# Side-chain replacements in an antibody Fv against a Peribacillus thioredoxin family protein

Target sequence: MSIHSFSLEQLQQNILDNEIYGIYIYTPICGTCQVASKMLTVVESMLHELKVERIDLNFLPDLANHYKIESVPCFLLFENGTLKERIYAFQSVPDLYTKLNR

Starting Fv: VH: QVHLQQSGAELMKPGASVKISCKATGYTFTSYFIEWVKQRPGHGLEWLGEISPRSGRTHYNEKFKGKATFTTDTSSNTAYMQLSSLTSEDSAVYYCSRDDADRGMAYWGQGTSVTVSS VL: DIVMTQATPSIPVTPGESVSISCRSNKSLTDLLLNNRLYWFLQRPGQSPRLLIFRASNRFSGVPDRFSGSGSGTAFTLRISRVEAADVGIYFCLQQSWGSATFGAGTKLELK

In silico complex, binder last:
Amino acid sequence: MSIHSFSLEQLQQNILDNEIYGIYIYTPICGTCQVASKMLTVVESMLHELKVERIDLNFLPDLANHYKIESVPCFLLFENGTLKERIYAFQSVPDLYTKLNR
Amino acid sequence: QVHLQQSGAELMKPGASVKISCKATGYTFTSYFIEWVKQRPGHGLEWLGEISPRSGRTHYNEKFKGKATFTTDTSSNTAYMQLSSLTSEDSAVYYCSRDDADRGMAYWGQGTSVTVSS
Amino acid sequence: DIVMTQATPSIPVTPGESVSISCRSNKSLTDLLLNNRLYWFLQRPGQSPRLLIFRASNRFSGVPDRFSGSGSGTAFTLRISRVEAADVGIYFCLQQSWGSATFGAGTKLELK
Repeated sequence: MSIHSFSLEQLQQNILDNEIYGIYIYTPICGTCQVASKMLTVVESMLHELKVERIDLNFLPDLANHYKIESVPCFLLFENGTLKERIYAFQSVPDLYTKLNR
Repeated sequence: QVHLQQSGAELMKPGASVKISCKATGYTFTSYFIEWVKQRPGHGLEWLGEISPRSGRTHYNEKFKGKATFTTDTSSNTAYMQLSSLTSEDSAVYYCSRDDADRGMAYWGQGTSVTVSS
Repeated sequence: DIVMTQATPSIPVTPGESVSISCRSNKSLTDLLLNNRLYWFLQRPGQSPRLLIFRASNRFSGVPDRFSGSGSGTAFTLRISRVEAADVGIYFCLQQSWGSATFGAGTKLELK
């Protein structure tokens, strides 16, 4: 079993340590989150430099307030420590690839 | 480069309305909230509220509900703030700022002066 | 509601001195993830505010390392080592969360 122990401090350090970093935010009750996560897994296999942390929002509820997450699924793309994209629409693998290929 | 370009100074009469624009360039407009801030001469900064360009979702400082109204136009990457029923208390410089998530209000427009004459 | 207090409205300094600026809140700014949602800005005469410090202690890009932030909970300090003429202006603290933001009244730093 997997238990999320990430703190916001750890996430923020990871953002700073990587040239490109993603945070994928979901909840287990979110029906579209499973499909979006599968699309994201495909894109990750094509973008070797992209590291992604998947966060169940229930384990880090303050994360929604900190990043102003309006709904799930949500993907936050960081480049050189700076938020570049806040993605809620997971239309297709090619569309997602184009948005995340940095 | 991230840039927020605000509309020019406004000279207004009491009771009128004014609409201030904030045009964003150099980033994905729908990925960041826009914050609005008021500064009266000799006074500090007051947060007016914020808007999501993605959803149109707004939060207003309770003090300014009914005074300020936020909108966006994603086709032109522009945020707007309308001030209604102007009084001398509304004479101020108004700023837009991009909320940069972890970093807060990291990027600011140049400010728009609104002067309400009696 | 959160009230931000900067008790000192003005601090006269000589270039080369170090100075500390205080900011207090009536409620803890520490979230459940142990982050302090406190920010510091400088507004020079005739300019927009410029972000210096985010989350109490992190310098924003391009901010000289002579600026440092500290504190937690309800009490925060901005320290400026070796003050320069370009540091003149008004320093504001800010608490910010989703749907809420409050500035302190500001502390003016001015040359003697």

Numbering is sequential along each chain, not by antibody convention. All structures and binding effects here are computational predictions, with no experiments behind them.

The site on this thioredoxin family protein comprised helical patches around Q12 and D62–Y67, a loop from K68 to S71, and a strand ending at R86. Heavy-chain acids surrounded target K68, CDR-H2 met target E70, and CDR-L1 lay near target L8 and D62. Each mutant was compared with the incumbent, the best design up to that point.

## Heavy-chain S52M

S52M gave a large predicted loss. The CDR-H2 serine had hydrogen-bonded to target E70, whereas the mutant could not be placed reliably. Methionine lacks the hydroxyl and probably needed more room.

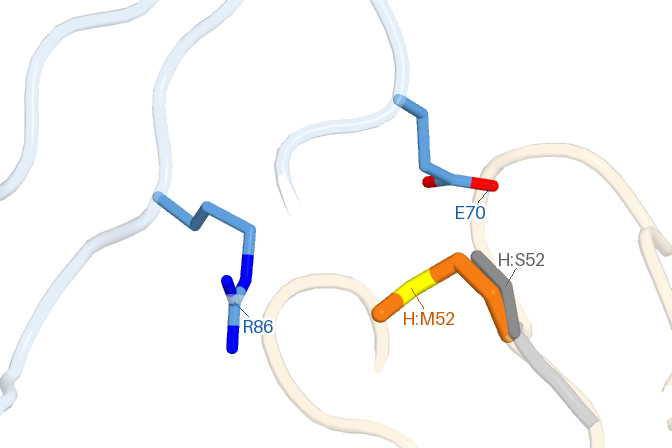
Heavy-chain S52M overlaid on the earlier pose near target E70 and R86, with the old side chain gray, the new orange and target residues blue. Only one of the repeated predictions is pictured each time, with dashes for its possible hydrogen bonds; the text goes by what most predictions agree on, which may be fewer bonds.

## Heavy-chain D102K

D102K was expected to hurt badly. In CDR-H3, the aspartate had hydrogen-bonded to target Q12, H66 and Y67. Lysine left no dependable pose, perhaps because of its length or reversed charge.

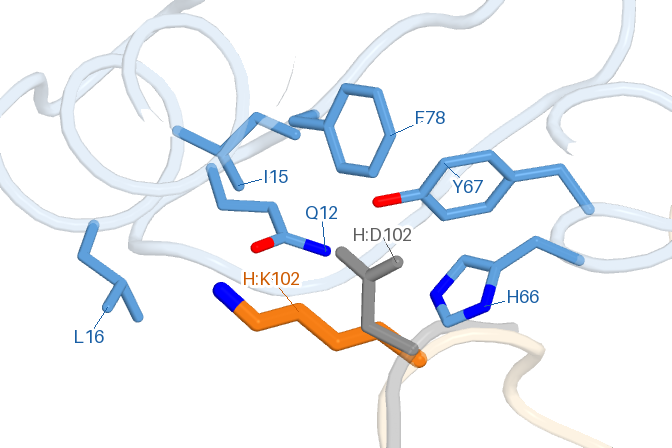
Heavy-chain D102K with target Q12, H66 and Y67.

## Light-chain R55L

The R55L mutant was a poorer predicted binder. The CDR-L2 arginine had rested against target Q12 and hydrogen-bonded to it, while leucine merely grazed T82. The pose shifted and heavy-chain T28 lost target E85, suggesting that arginine's polar reach had helped orient the Fv.

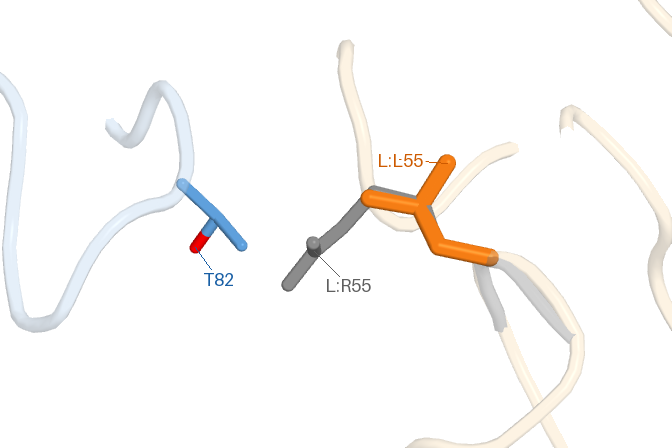
Light-chain R55L near target T82, with the old binder overlaid on the new pose.

## Heavy-chain D99G

D99G was predicted to destabilize the complex severely. It removed a CDR-H3 salt bridge to target K68, and the pose became uncertain. Losing that charge pair was the likely cause, though glycine may also have loosened the loop.

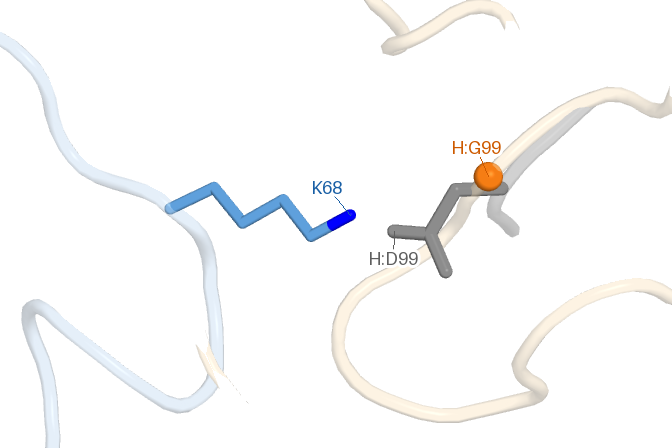
Heavy-chain D99G overlaid on the earlier pose beside target K68.

## Heavy-chain S52R

S52R was predicted to be highly damaging. Arginine could in principle have paired with target E70, the serine's partner, but no credible pose emerged. Together with methionine, it suggested that this position had little space.

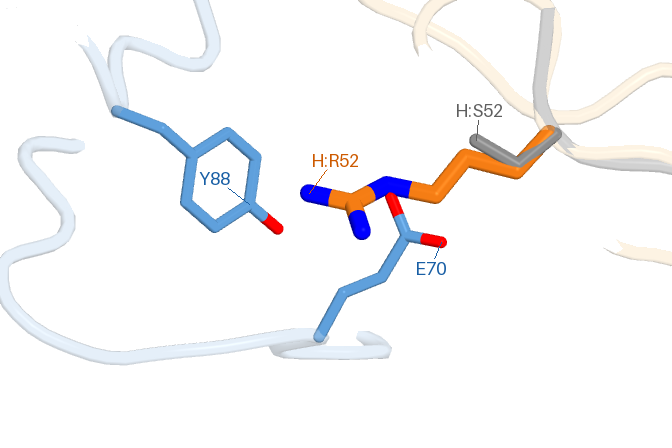
Heavy-chain S52R overlaid on the earlier pose near target E70 and Y88.

## Heavy-chain D102G

D102G was predicted to be tolerated, without displacing the incumbent. Glycine gave up the hydrogen bonds to target Q12, H66 and Y67 and only brushed H66. Those bonds were apparently dispensable, so lysine had probably suffered from what it added.

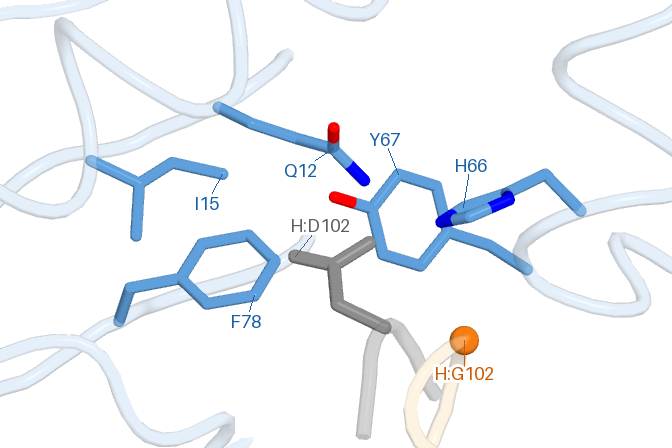
Heavy-chain D102G with target Q12, H66 and Y67.

## Heavy-chain A101D

A large predicted loss followed A101D. The CDR-H3 alanine had sat against target Y67, and aspartate left the pose unresolved. Burying a charge beside an aromatic ring was plausibly too costly.

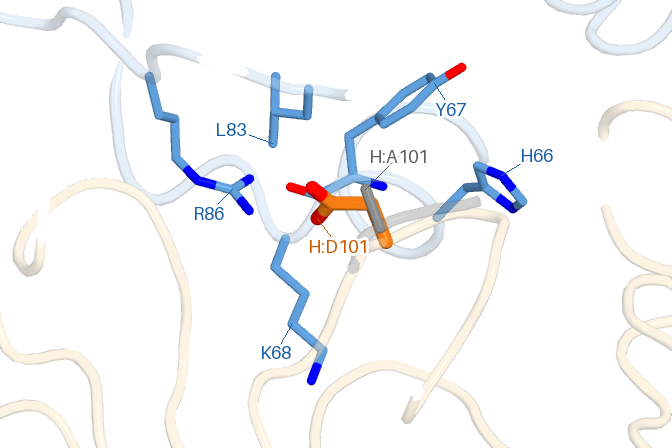
Heavy-chain A101D overlaid on the earlier pose near target Y67, K68 and L83.

## Light-chain W98I

W98I produced a much poorer predicted binder. The CDR-L3 tryptophan had covered target A64, N65, K68, I69 and E70, whereas isoleucine gave no trustworthy pose. Although also hydrophobic, it presumably could not replace the broad, flat ring.

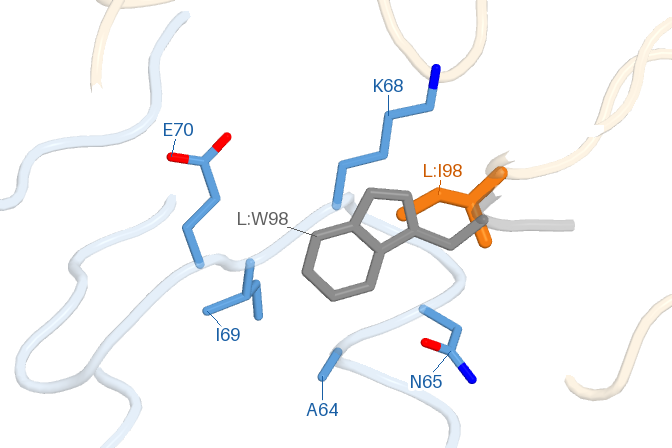
Light-chain W98I with target A64, N65 and K68–E70.

## Heavy-chain A101V

A101V gave a predicted gain and became the incumbent. Alanine had contacted target Y67, and valine reached K68 and L83 as well, probably filling a nonpolar gap. The pose shifted, bringing light-chain D31 and L33 against target H66 while heavy-chain T28 and S31 left E85.

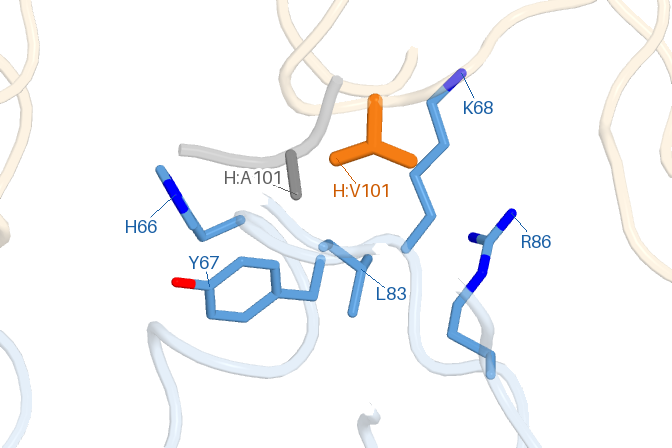
Heavy-chain A101V with target Y67, K68 and L83.

## Heavy-chain D100A

D100A was expected to hurt considerably. Both residues only skimmed target L83, so direct contacts did not explain the result. Light-chain contacts with target H66 and G81 disappeared as others formed, and the aspartate may have been supporting the shape of CDR-H3.

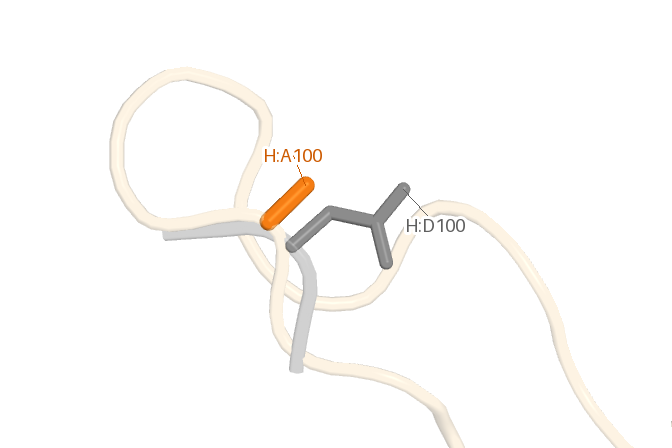
Heavy-chain D100A, with no target residue close enough to draw.

## Light-chain T30L

T30L left predicted binding essentially unchanged, and the incumbent stayed. Neither side chain at this CDR-L1 position held a steady target contact, so the extra hydrophobic surface apparently had nothing to cover.

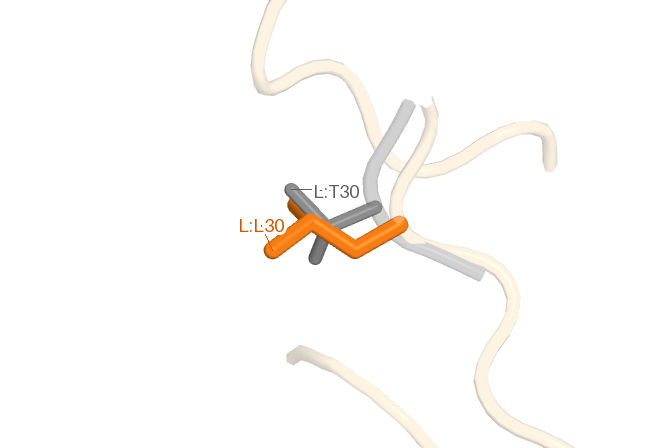
Light-chain T30L, with no target residue within drawing range.

## Heavy-chain Y32K

Y32K was predicted to be advantageous and joined A101V in the incumbent. The CDR-H1 lysine kept tyrosine's hydrogen bond to the target K84 backbone. Elsewhere, heavy-chain F33 gained contact with target R86, and heavy-chain R54 formed a salt bridge with target E70. A positive charge may also have suited nearby target E85.

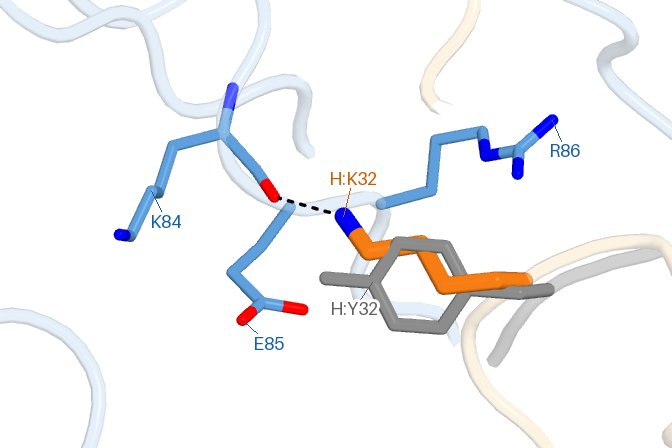
Heavy-chain Y32K with target K84, E85 and R86.

## Light-chain L34F

L34F was predicted to stabilize the complex and was carried forward. The CDR-L1 leucine had made no lasting target contact. Phenylalanine lay against target Q12, I15 and L16, and its backbone hydrogen-bonded to Q12, while light-chain N35 lost its own bond there. Covering this largely hydrophobic helix face probably supplied the gain.

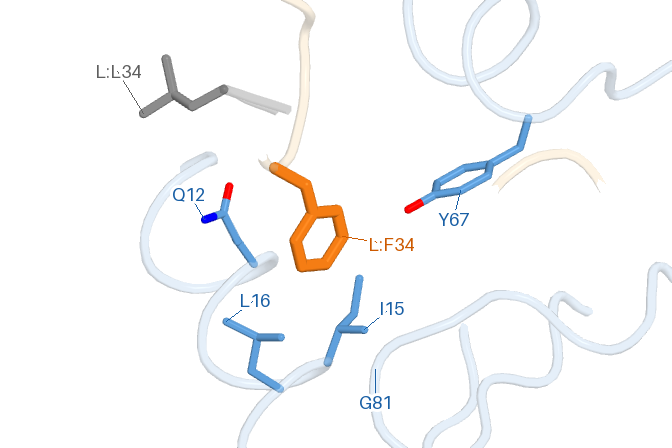
Light-chain L34F near target Q12, I15 and L16, with the old binder overlaid on the new pose.

## Heavy-chain V101A

Reverting with V101A caused a large predicted loss. Alanine kept target L83 but lost Y67 and K68, and heavy-chain S31 and F33 lost contacts with target R86. The interface appeared to depend on valine's extra bulk.

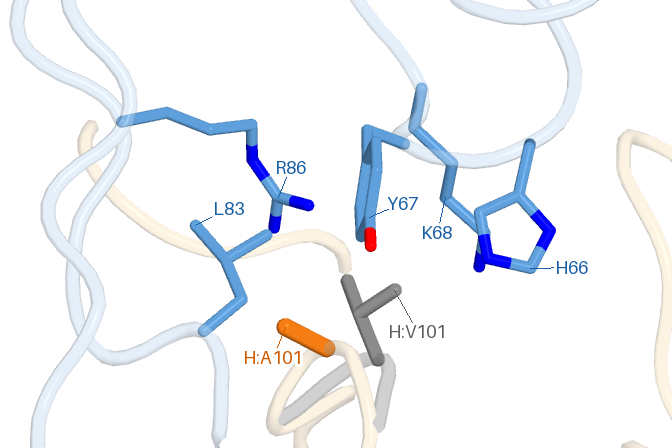
Heavy-chain V101A with target Y67, K68 and L83.

## Heavy-chain R103L

R103L was predicted to be about neutral and was not kept. The CDR-H3 arginine had leaned on target K84 despite their like charges, while leucine scarcely reached T82 and K84. Relief of repulsion may have balanced the lost contact.

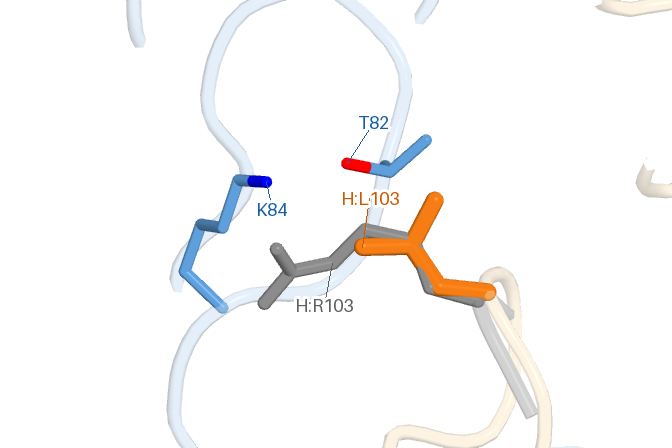
Heavy-chain R103L with target T82 and K84.

## Heavy-chain V101D

V101D was predicted to be very damaging. Aspartate kept target L83 and formed a salt bridge with R86, but lost Y67 and K68. The bridge from heavy-chain E35 to target K68 also broke. As with A101D, a charge seemed ill-suited here, even with a partner available.

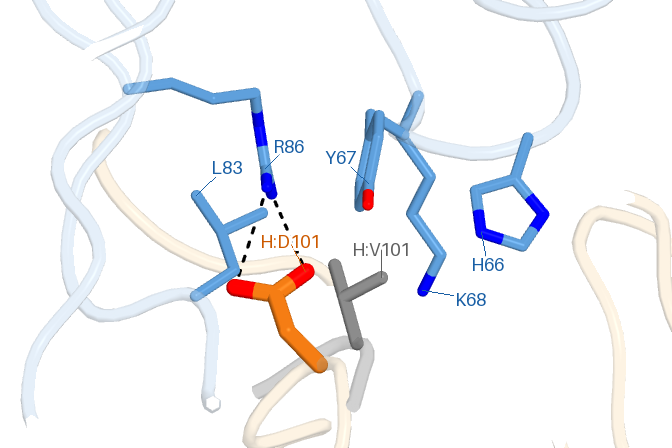
Heavy-chain V101D with target Y67, K68, L83 and R86.

## What the predictions favor

The best design combined heavy-chain Y32K/A101V with light-chain L34F. It was a far better predicted binder than the start, with a confidently modelled interface.

Final Fv: VH: QVHLQQSGAELMKPGASVKISCKATGYTFTSKFIEWVKQRPGHGLEWLGEISPRSGRTHYNEKFKGKATFTTDTSSNTAYMQLSSLTSEDSAVYYCSRDDVDRGMAYWGQGTSVTVSS VL: DIVMTQATPSIPVTPGESVSISCRSNKSLTDLLFNNRLYWFLQRPGQSPRLLIFRASNRFSGVPDRFSGSGSGTAFTLRISRVEAADVGIYFCLQQSWGSATFGAGTKLELK

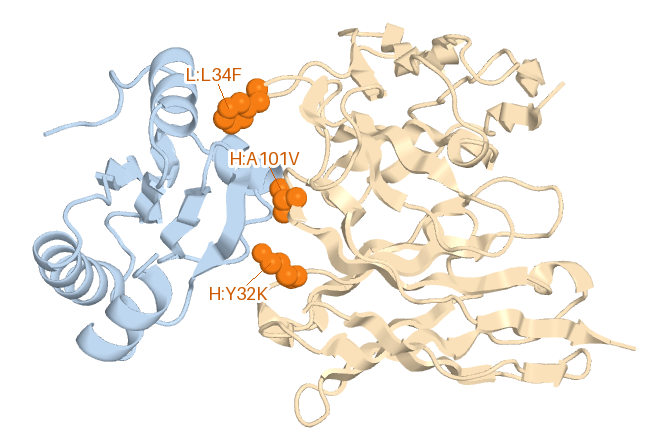
The final complex, with the target pale blue, the binder pale orange and the changed side chains as orange spheres.

The predictions favor a charged core flanked by well-fitted nonpolar contacts. Target K68 was met by heavy-chain E35, E50 and D99, and target E70 by heavy-chain S52, R54 and S55, although only D99 and S52 among these were tested. Heavy-chain K32 paired with target E85 in the final model.

Around that core, they favor valine at heavy-chain 101 against target Y67, K68 and L83, tryptophan at light-chain 98 across the K68 loop, and phenylalanine at light-chain 34 on target I15 and L16. Heavy-chain D100 and light-chain R55 appear worth keeping, while heavy-chain 103 and light-chain 30 tolerated leucine.

They argue against long side chains at heavy-chain 52, aspartate or a return to alanine at heavy-chain 101, lysine at heavy-chain 102, and stripping away heavy-chain D99 or the ring of light-chain W98.